# Reading a nanobody interface, swap by swap

The target is a DUF2442 domain-containing protein from Streptomyces: MEHAPIVVHRIAPSGGRRVTIRVGGTETVLGVAHKDADLIEFLRRVELPDPDELVFGDSTAIEWQADGPHVYEAEDEPPPADLP

The starting binder is a nanobody of 125 residues: EVQLLESGGGEVQPGGSLRLSCAASGFAFSKNVMSWYRQAPGKQREWVSTIFPTGFTLYAESVKGRFTISRDNAKNTLYLQMSSLRAEDTAVYYCAKSRPPDDDSLDEWPEPDYWGQGTLVTVKP

This is the structural model for those sequences.
Amino acid sequence: MEHAPIVVHRIAPSGGRRVTIRVGGTETVLGVAHKDADLIEFLRRVELPDPDELVFGDSTAIEWQADGPHVYEAEDEPPPADLP
Amino acid sequence: EVQLLESGGGEVQPGGSLRLSCAASGFAFSKNVMSWYRQAPGKQREWVSTIFPTGFTLYAESVKGRFTISRDNAKNTLYLQMSSLRAEDTAVYYCAKSRPPDDDSLDEWPEPDYWGQGTLVTVKP
């Protein structure tokens, strides 16, 4: 089973991405990331080496599912501008 | 030599509590990731909980809210406080350590490299 230990799931409808770690073949939640800094903190808590480098260097230790790396919000239509 | 020696198992009624201990030696305990696993009769070994050197803890969904993992670095001892025990918690419980991560083996982190011999927990009706 050669999967990345860290999985960043698709962008949730409410925004953000569930981040999980694989432990003993079981996937468990570290938290919901809304920016790269959140993901870096999750990796720091589980003591992965050089978490900034893992995230910004597109390490194979992190699997970005469905949506691309470094994006945490679905593209929404901008809020309507106030009418004159 | 790495040694992991579990204790504290036994027979308990549903809803009861037990505290498991794992005495560790032969490695830098405070710098290692420590875990509990369990194996029920006829089933594969399953992960229960992990504690990191930072103090961060993770739990399998089936035990979250009922079990608490902790460590005492001064005594080189890992604990699992088990509460609200159910029949499905019956298993042999294993202490495990994971090797420190490095750049070349992150796809195995935090997989255990050493295991204890286990302690039996039986939850009876």

The site includes target strand residues such as V23, T28 and L30, the helix residues R45 and V46, and the loop from E47 to P49. The nanobody meets it with its CDR2 and CDR3 loops and framework residues Y37 and W47. Numbering is sequential along each chain and follows no antibody scheme.

Every structure and verdict here is a computed prediction, not a laboratory measurement. Each round tests a swap against the working design, meaning the best so far.

## Round 1: F52Q

Would the F52Q variant be preferred over the starting design for engaging the target?

Result: No, the start is predicted to bind far better. F52, in CDR2, rests against target V46. With glutamine there, the binder cannot be placed reliably, which suggests that a polar amide is a poor partner for this nonpolar spot.

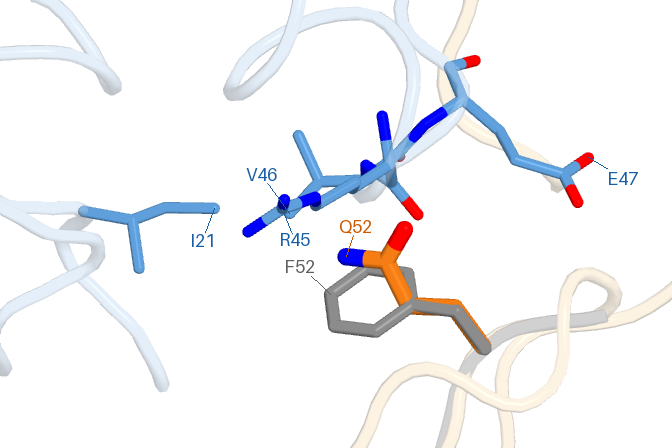
F52Q laid onto the earlier design's pose, with the old side chain gray, the new one orange, and target I21, R45, V46 and E47 blue. Throughout, dashed lines are the polar contacts of just the one model drawn; some don't hold up in repeat predictions, and the text doesn't count them.

## Round 2: T54P

Is T54P harmful or helpful to the complex?

Result: Neither; it is modelled as roughly neutral. In CDR2, T54 hydrogen-bonds to the backbone of target R45 and, through its own backbone, to target E47. Proline touches both residues but forms neither bond, and binder P110 loses target V23. Those bonds appear dispensable, but with nothing gained, T54 stays.

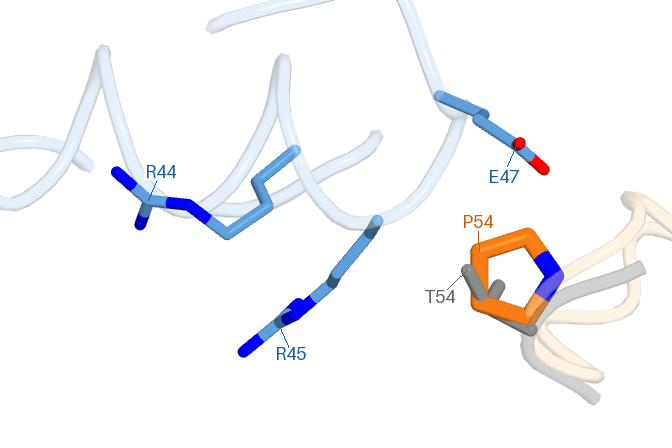
T54P beside target R44, R45 and E47.

## Round 3: F52S

How does F52S rate: better binder, worse binder, or equivalent?

Result: A worse binder, by prediction. Phenylalanine's contact with target V46 gives way to an uncertain binding arrangement. Serine is probably too small and polar to cover the valine.

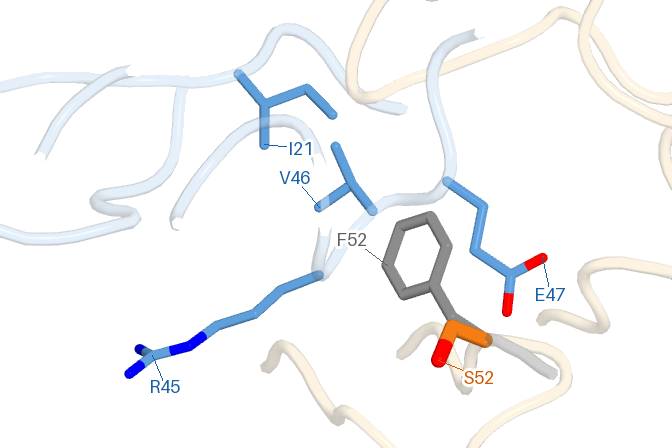
F52S overlaid on the earlier pose, near target I21, R45, V46 and E47.

## Round 4: L58W

What does L58W do to binding?

Result: It severely impairs predicted binding. L58, in CDR2, lies against target strand residues T28 and L30, whereas the tryptophan variant has no dependable placement. Both side chains are hydrophobic, so size or shape is the likely trouble.

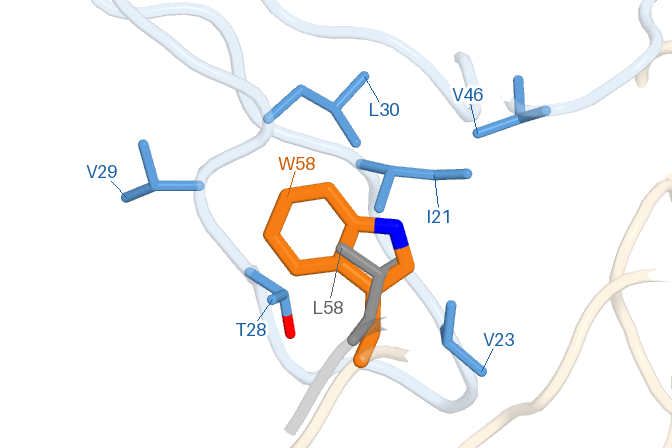
L58W among target I21, V23, T28, L30 and V46.

## Round 5: Y59Q

Would Y59Q be preferred over the working design?

Result: No; neither is expected to bind better. Y59 in CDR2 only grazes target T28, and glutamine makes no lasting contact. There seems to be little for this side chain to do at the interface.

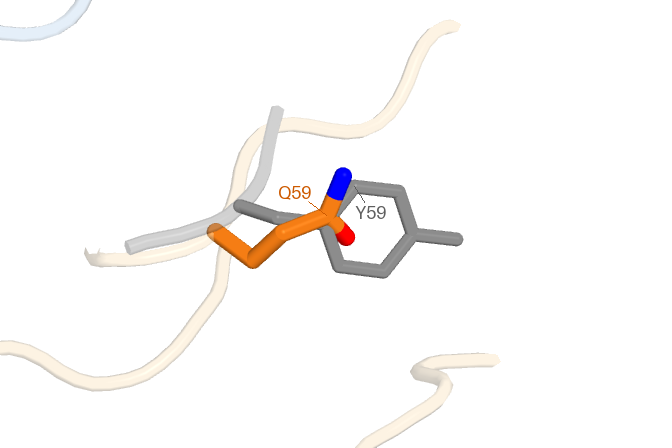
Y59Q, with no target residue close enough to draw.

## Round 6: P101S

Does P101S harm or help the complex?

Result: Neither; the computed effect is about neutral. In CDR3, proline's contact with target P49 is exchanged for serine's contact with target L48 and a hydrogen bond to the target's E47 backbone. Binder P110 also loses target V23. The gains and losses may cancel.

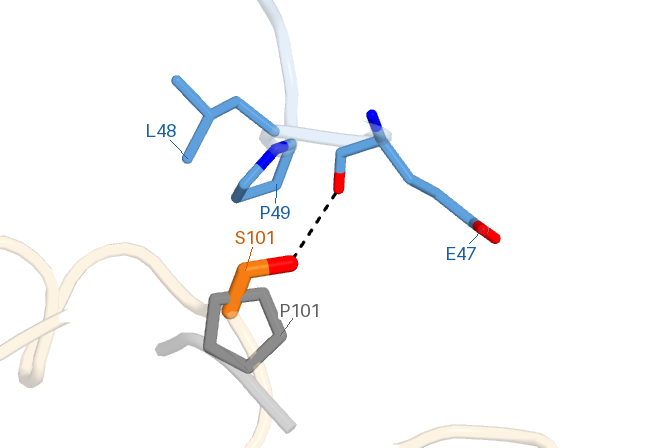
P101S beside target E47, L48 and P49.

## Round 7: F52E

Is the F52E variant a better binder, a worse one, or equivalent?

Result: Far worse in the prediction. Where phenylalanine covers target V46, glutamate yields no trustworthy complex. Burying a charge there, close to the target's acidic E47, is probably costly. The start remains the working design.

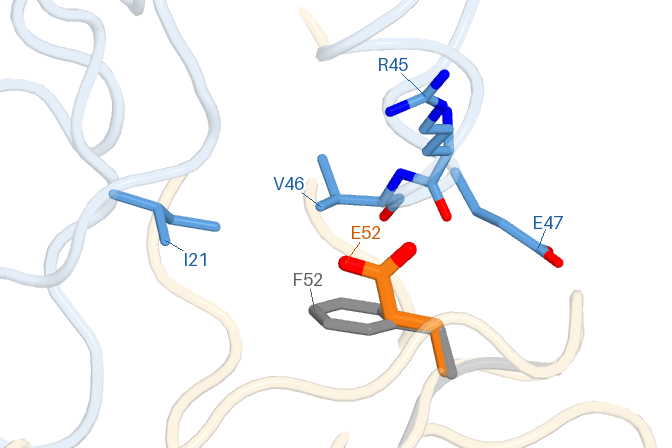
F52E placed on the earlier pose, with target I21, R45, V46 and E47.

## Round 8: P110Y

How does P110Y affect binding?

Result: It enhances predicted binding. P110 in CDR3 touches target V23. Tyrosine keeps that contact, reaches target I21 and hydrogen-bonds to the backbone of target V46. Binder W109 gains target I6 and A61, while binder P101 loses target P49. A ring tipped with a hydroxyl plausibly suits a nonpolar patch with an available backbone partner. P110Y is carried forward.

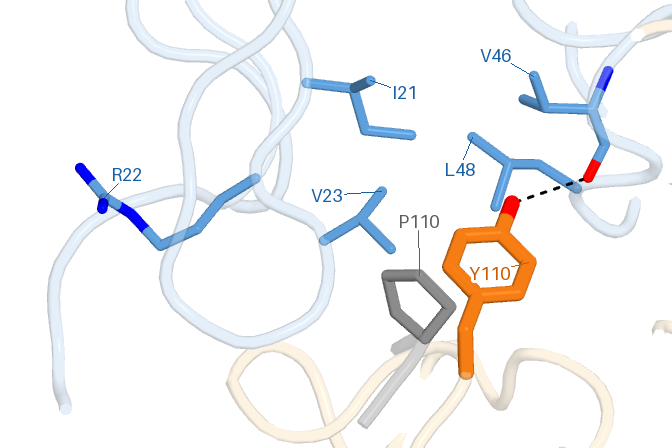
P110Y among target I21, R22, V23, V46 and L48.

## Round 9: Y110I

Would Y110I be favored over the new working design?

Result: No, the working design is predicted to bind better. Isoleucine retains only target V23. Binder W109 takes over the contact with target I21 and the bond to target V46, but leaves target A61. Apparently this rearrangement cannot make up for the tyrosine.

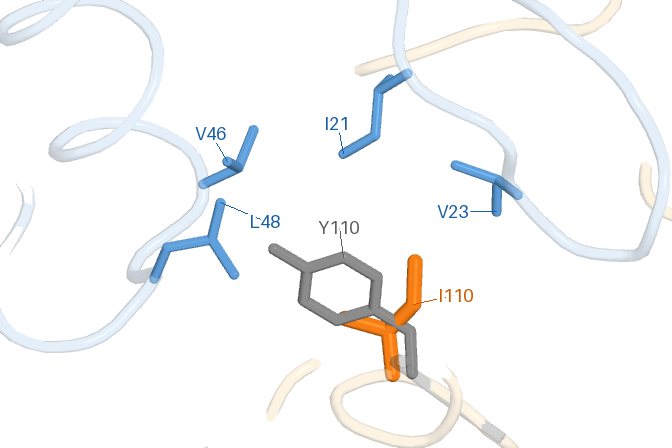
Y110I near target I21, V23, V46 and L48.

## Round 10: T50W

Is T50W harmful or helpful?

Result: Harmful, as modelled. T50 in CDR2 just brushes target V23, and with tryptophan no convincing placement emerges. A light contact need not mean spare room, and the large ring may crowd the interface.

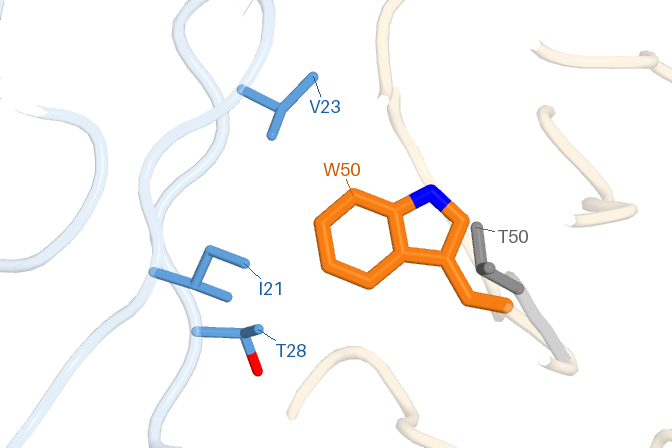
T50W facing target I21, V23 and T28.

## Round 11: D103G

Does D103G make a better, worse or equivalent binder?

Result: Equivalent, by prediction. D103 in CDR3 skims target P49, and glycine has no consistent contact. The acidic side chain seems to contribute little at this edge of the site.

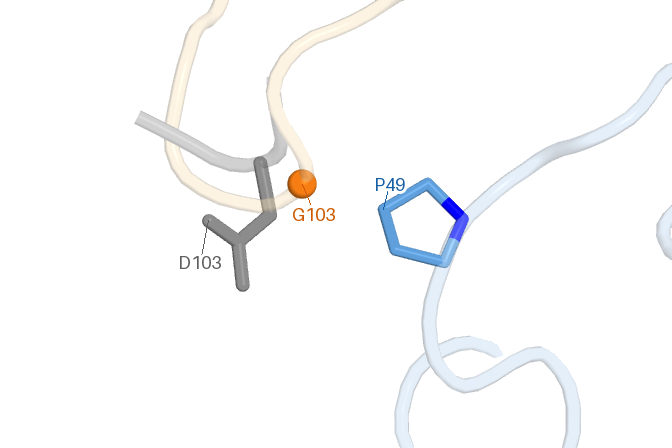
D103G near target P49.

## Round 12: L106S

What does L106S do to binding?

Result: It leaves computed binding about unchanged. L106 in CDR3 leans on target T60 and A61, while serine touches target P5 instead. These target loops apparently do not demand a large hydrophobic partner here. The working design keeps L106.

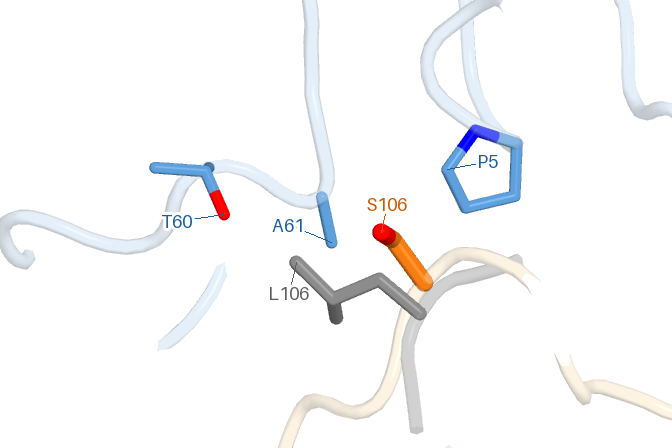
L106S with target P5, T60 and A61.

## Round 13: L58M

Would L58M be preferred for engaging the target?

Result: No, the working design is expected to bind better. Leucine now sits against target T28, and methionine extends to target I21 and V23 as well. However, binder W47 loses target T28, and binder T54 loses its packing against target E47. As with tryptophan, a longer side chain may disturb a fit that suits compact leucine.

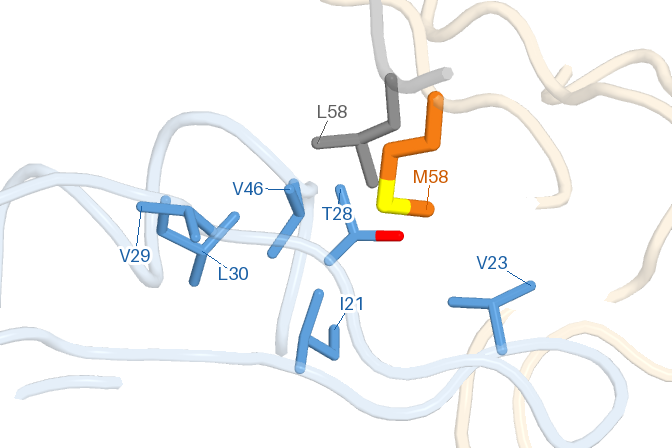
L58M among target I21, V23, T28, L30 and V46.

## Round 14: P53A

Is P53A harmful or helpful to the complex?

Result: Helpful, in the prediction. P53 in CDR2 rests against target E47, whereas alanine hydrogen-bonds to it through the binder's backbone. Proline has no backbone NH, so the likely benefit is a new donor for the glutamate. P53A joins P110Y in the working design.

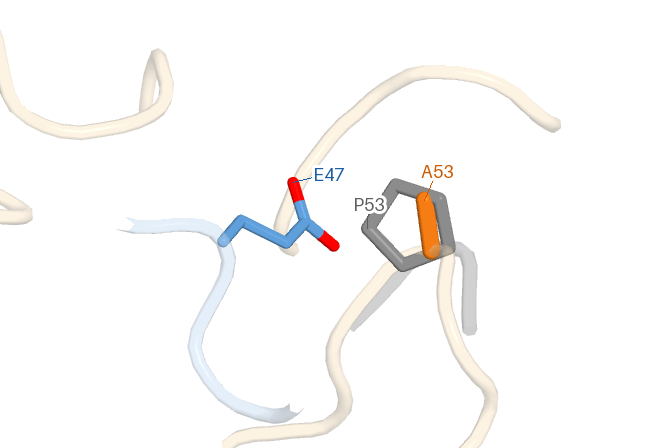
P53A beside target E47.

## Round 15: V33I

How does V33I rate: better, worse or equivalent?

Result: A better binder, as modelled. V33 in CDR1 scarcely reaches target E47. Isoleucine, one carbon larger, settles against it, although binder T54 loses its backbone bond to that glutamate. The added carbon probably fills a small gap, and V33I is carried forward.

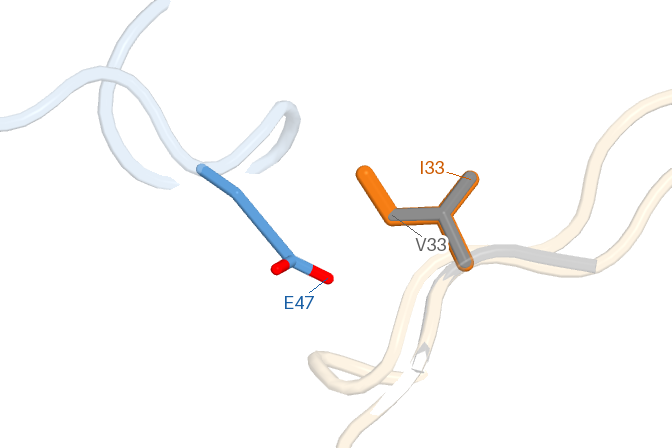
V33I next to target E47.

## Round 16: Y110V

What effect does Y110V have on binding?

Result: It greatly impairs predicted binding. Valine holds target V23 but loses target I21 and the bond to the target's V46 backbone. Other contacts shift too: binder W109 picks up target I21, while binder W47 and P101 lose target G24 and L48, respectively. Like isoleucine, valine lacks tyrosine's reach and hydroxyl, which probably explains the drop.

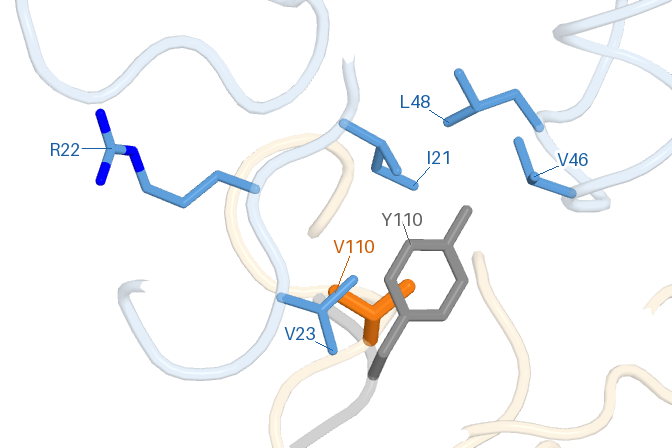
Y110V among target I21, R22, V23, V46 and L48.

## Round 17: I33F

Would I33F be preferred over the working design?

Result: No, the working design is computed to bind far better. Phenylalanine still touches target E47, but binder P101 loses that residue, binder W47 loses target G24, and binder W109 loses target A61. Such scattered losses suggest that the ring overfills the space and shifts the binder.

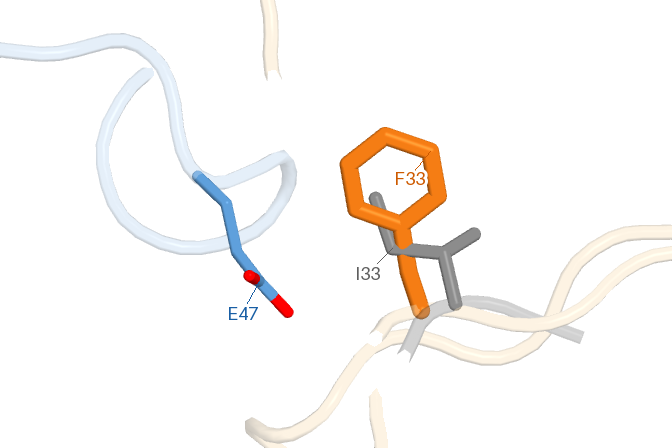
I33F beside target E47.

## Round 18: Y110R

Does Y110R harm or help the complex?

Result: It is predicted to harm it. Arginine keeps target V23 and bonds to the backbone of target R22, giving up target I21 and the V46 bond. Among other shifts, binder W109 trades target I6 for I21, and binder T54 regains target E47. Length and hydrogen bonding alone seem insufficient, perhaps because a flexible, charged side chain suits this nonpolar patch poorly.

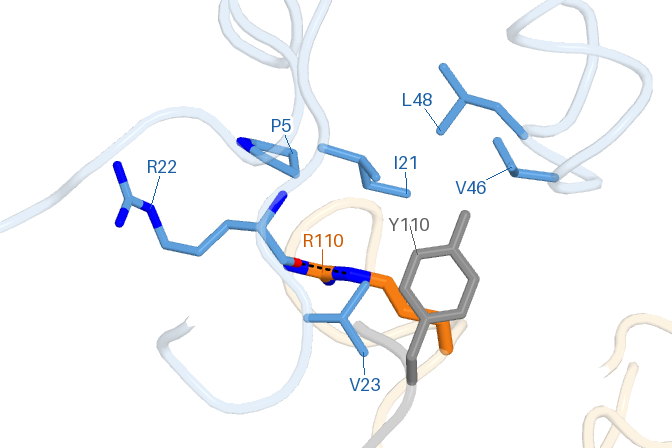
Y110R near target I21, R22, V23, V46 and L48.

## Round 19: F52M

Does F52M give a better binder, a worse one, or an equivalent?

Result: An equivalent, by prediction. Methionine preserves phenylalanine's current contacts with target V46 and E47. Binder T54 lets go of target R45 but regains its backbone bond to target E47, and binder W47 loses target T26. Set beside glutamine, serine and glutamate, this suggests that position 52 needs hydrophobic bulk, with or without a ring. F52 stays.

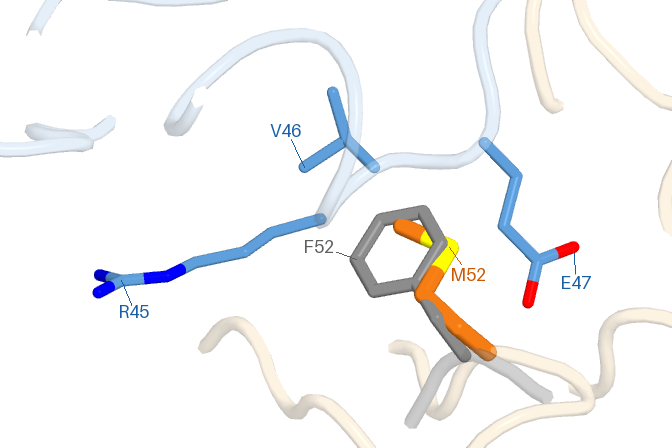
F52M against target R45, V46 and E47.

## The design with V33I+P53A+P110Y

The best design overall carries V33I+P53A+P110Y. It is predicted to bind far better than the start, and its interface is modelled with confidence.

Its sequence is: EVQLLESGGGEVQPGGSLRLSCAASGFAFSKNIMSWYRQAPGKQREWVSTIFATGFTLYAESVKGRFTISRDNAKNTLYLQMSSLRAEDTAVYYCAKSRPPDDDSLDEWYEPDYWGQGTLVTVKP

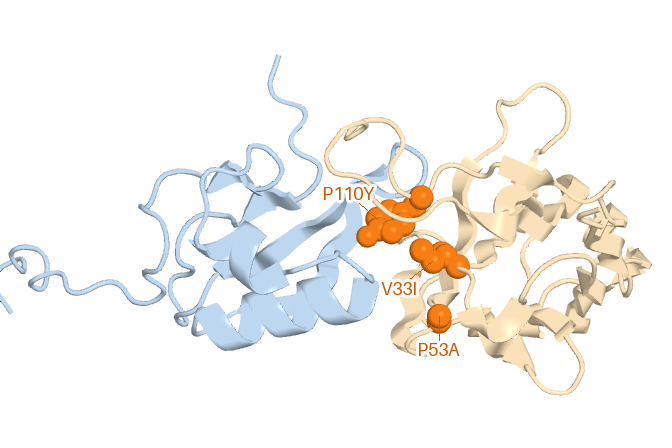
The whole complex, with the target pale blue, the binder pale orange, and the side chains of V33I+P53A+P110Y as orange spheres.

## What does this target want from a binder?

The predictions favor well-fitted cover for the target's nonpolar I21, V23 and V46. At binder position 110, tyrosine does best of the residues tried, combining packing with a hydrogen bond to the target backbone. Position 52 calls for a sizeable hydrophobic residue, phenylalanine or methionine, and position 58 for leucine against target T28 and L30. Binder Y37, W47, F56 and W109 also line the interface, though no swap tests them.

Around target E47, the predictions favor alanine at binder position 53, with its free backbone NH, and the moderate bulk of isoleucine at 33. Binder positions 54, 59, 101, 103 and 106 each tolerate the one alternative tried.

They disfavor polar or charged residues at binder position 52, proline, valine, isoleucine or arginine at 110, methionine at 58, and large aromatic rings at 33, 50 or 58. Added bulk appears to pay only where the target leaves room for it.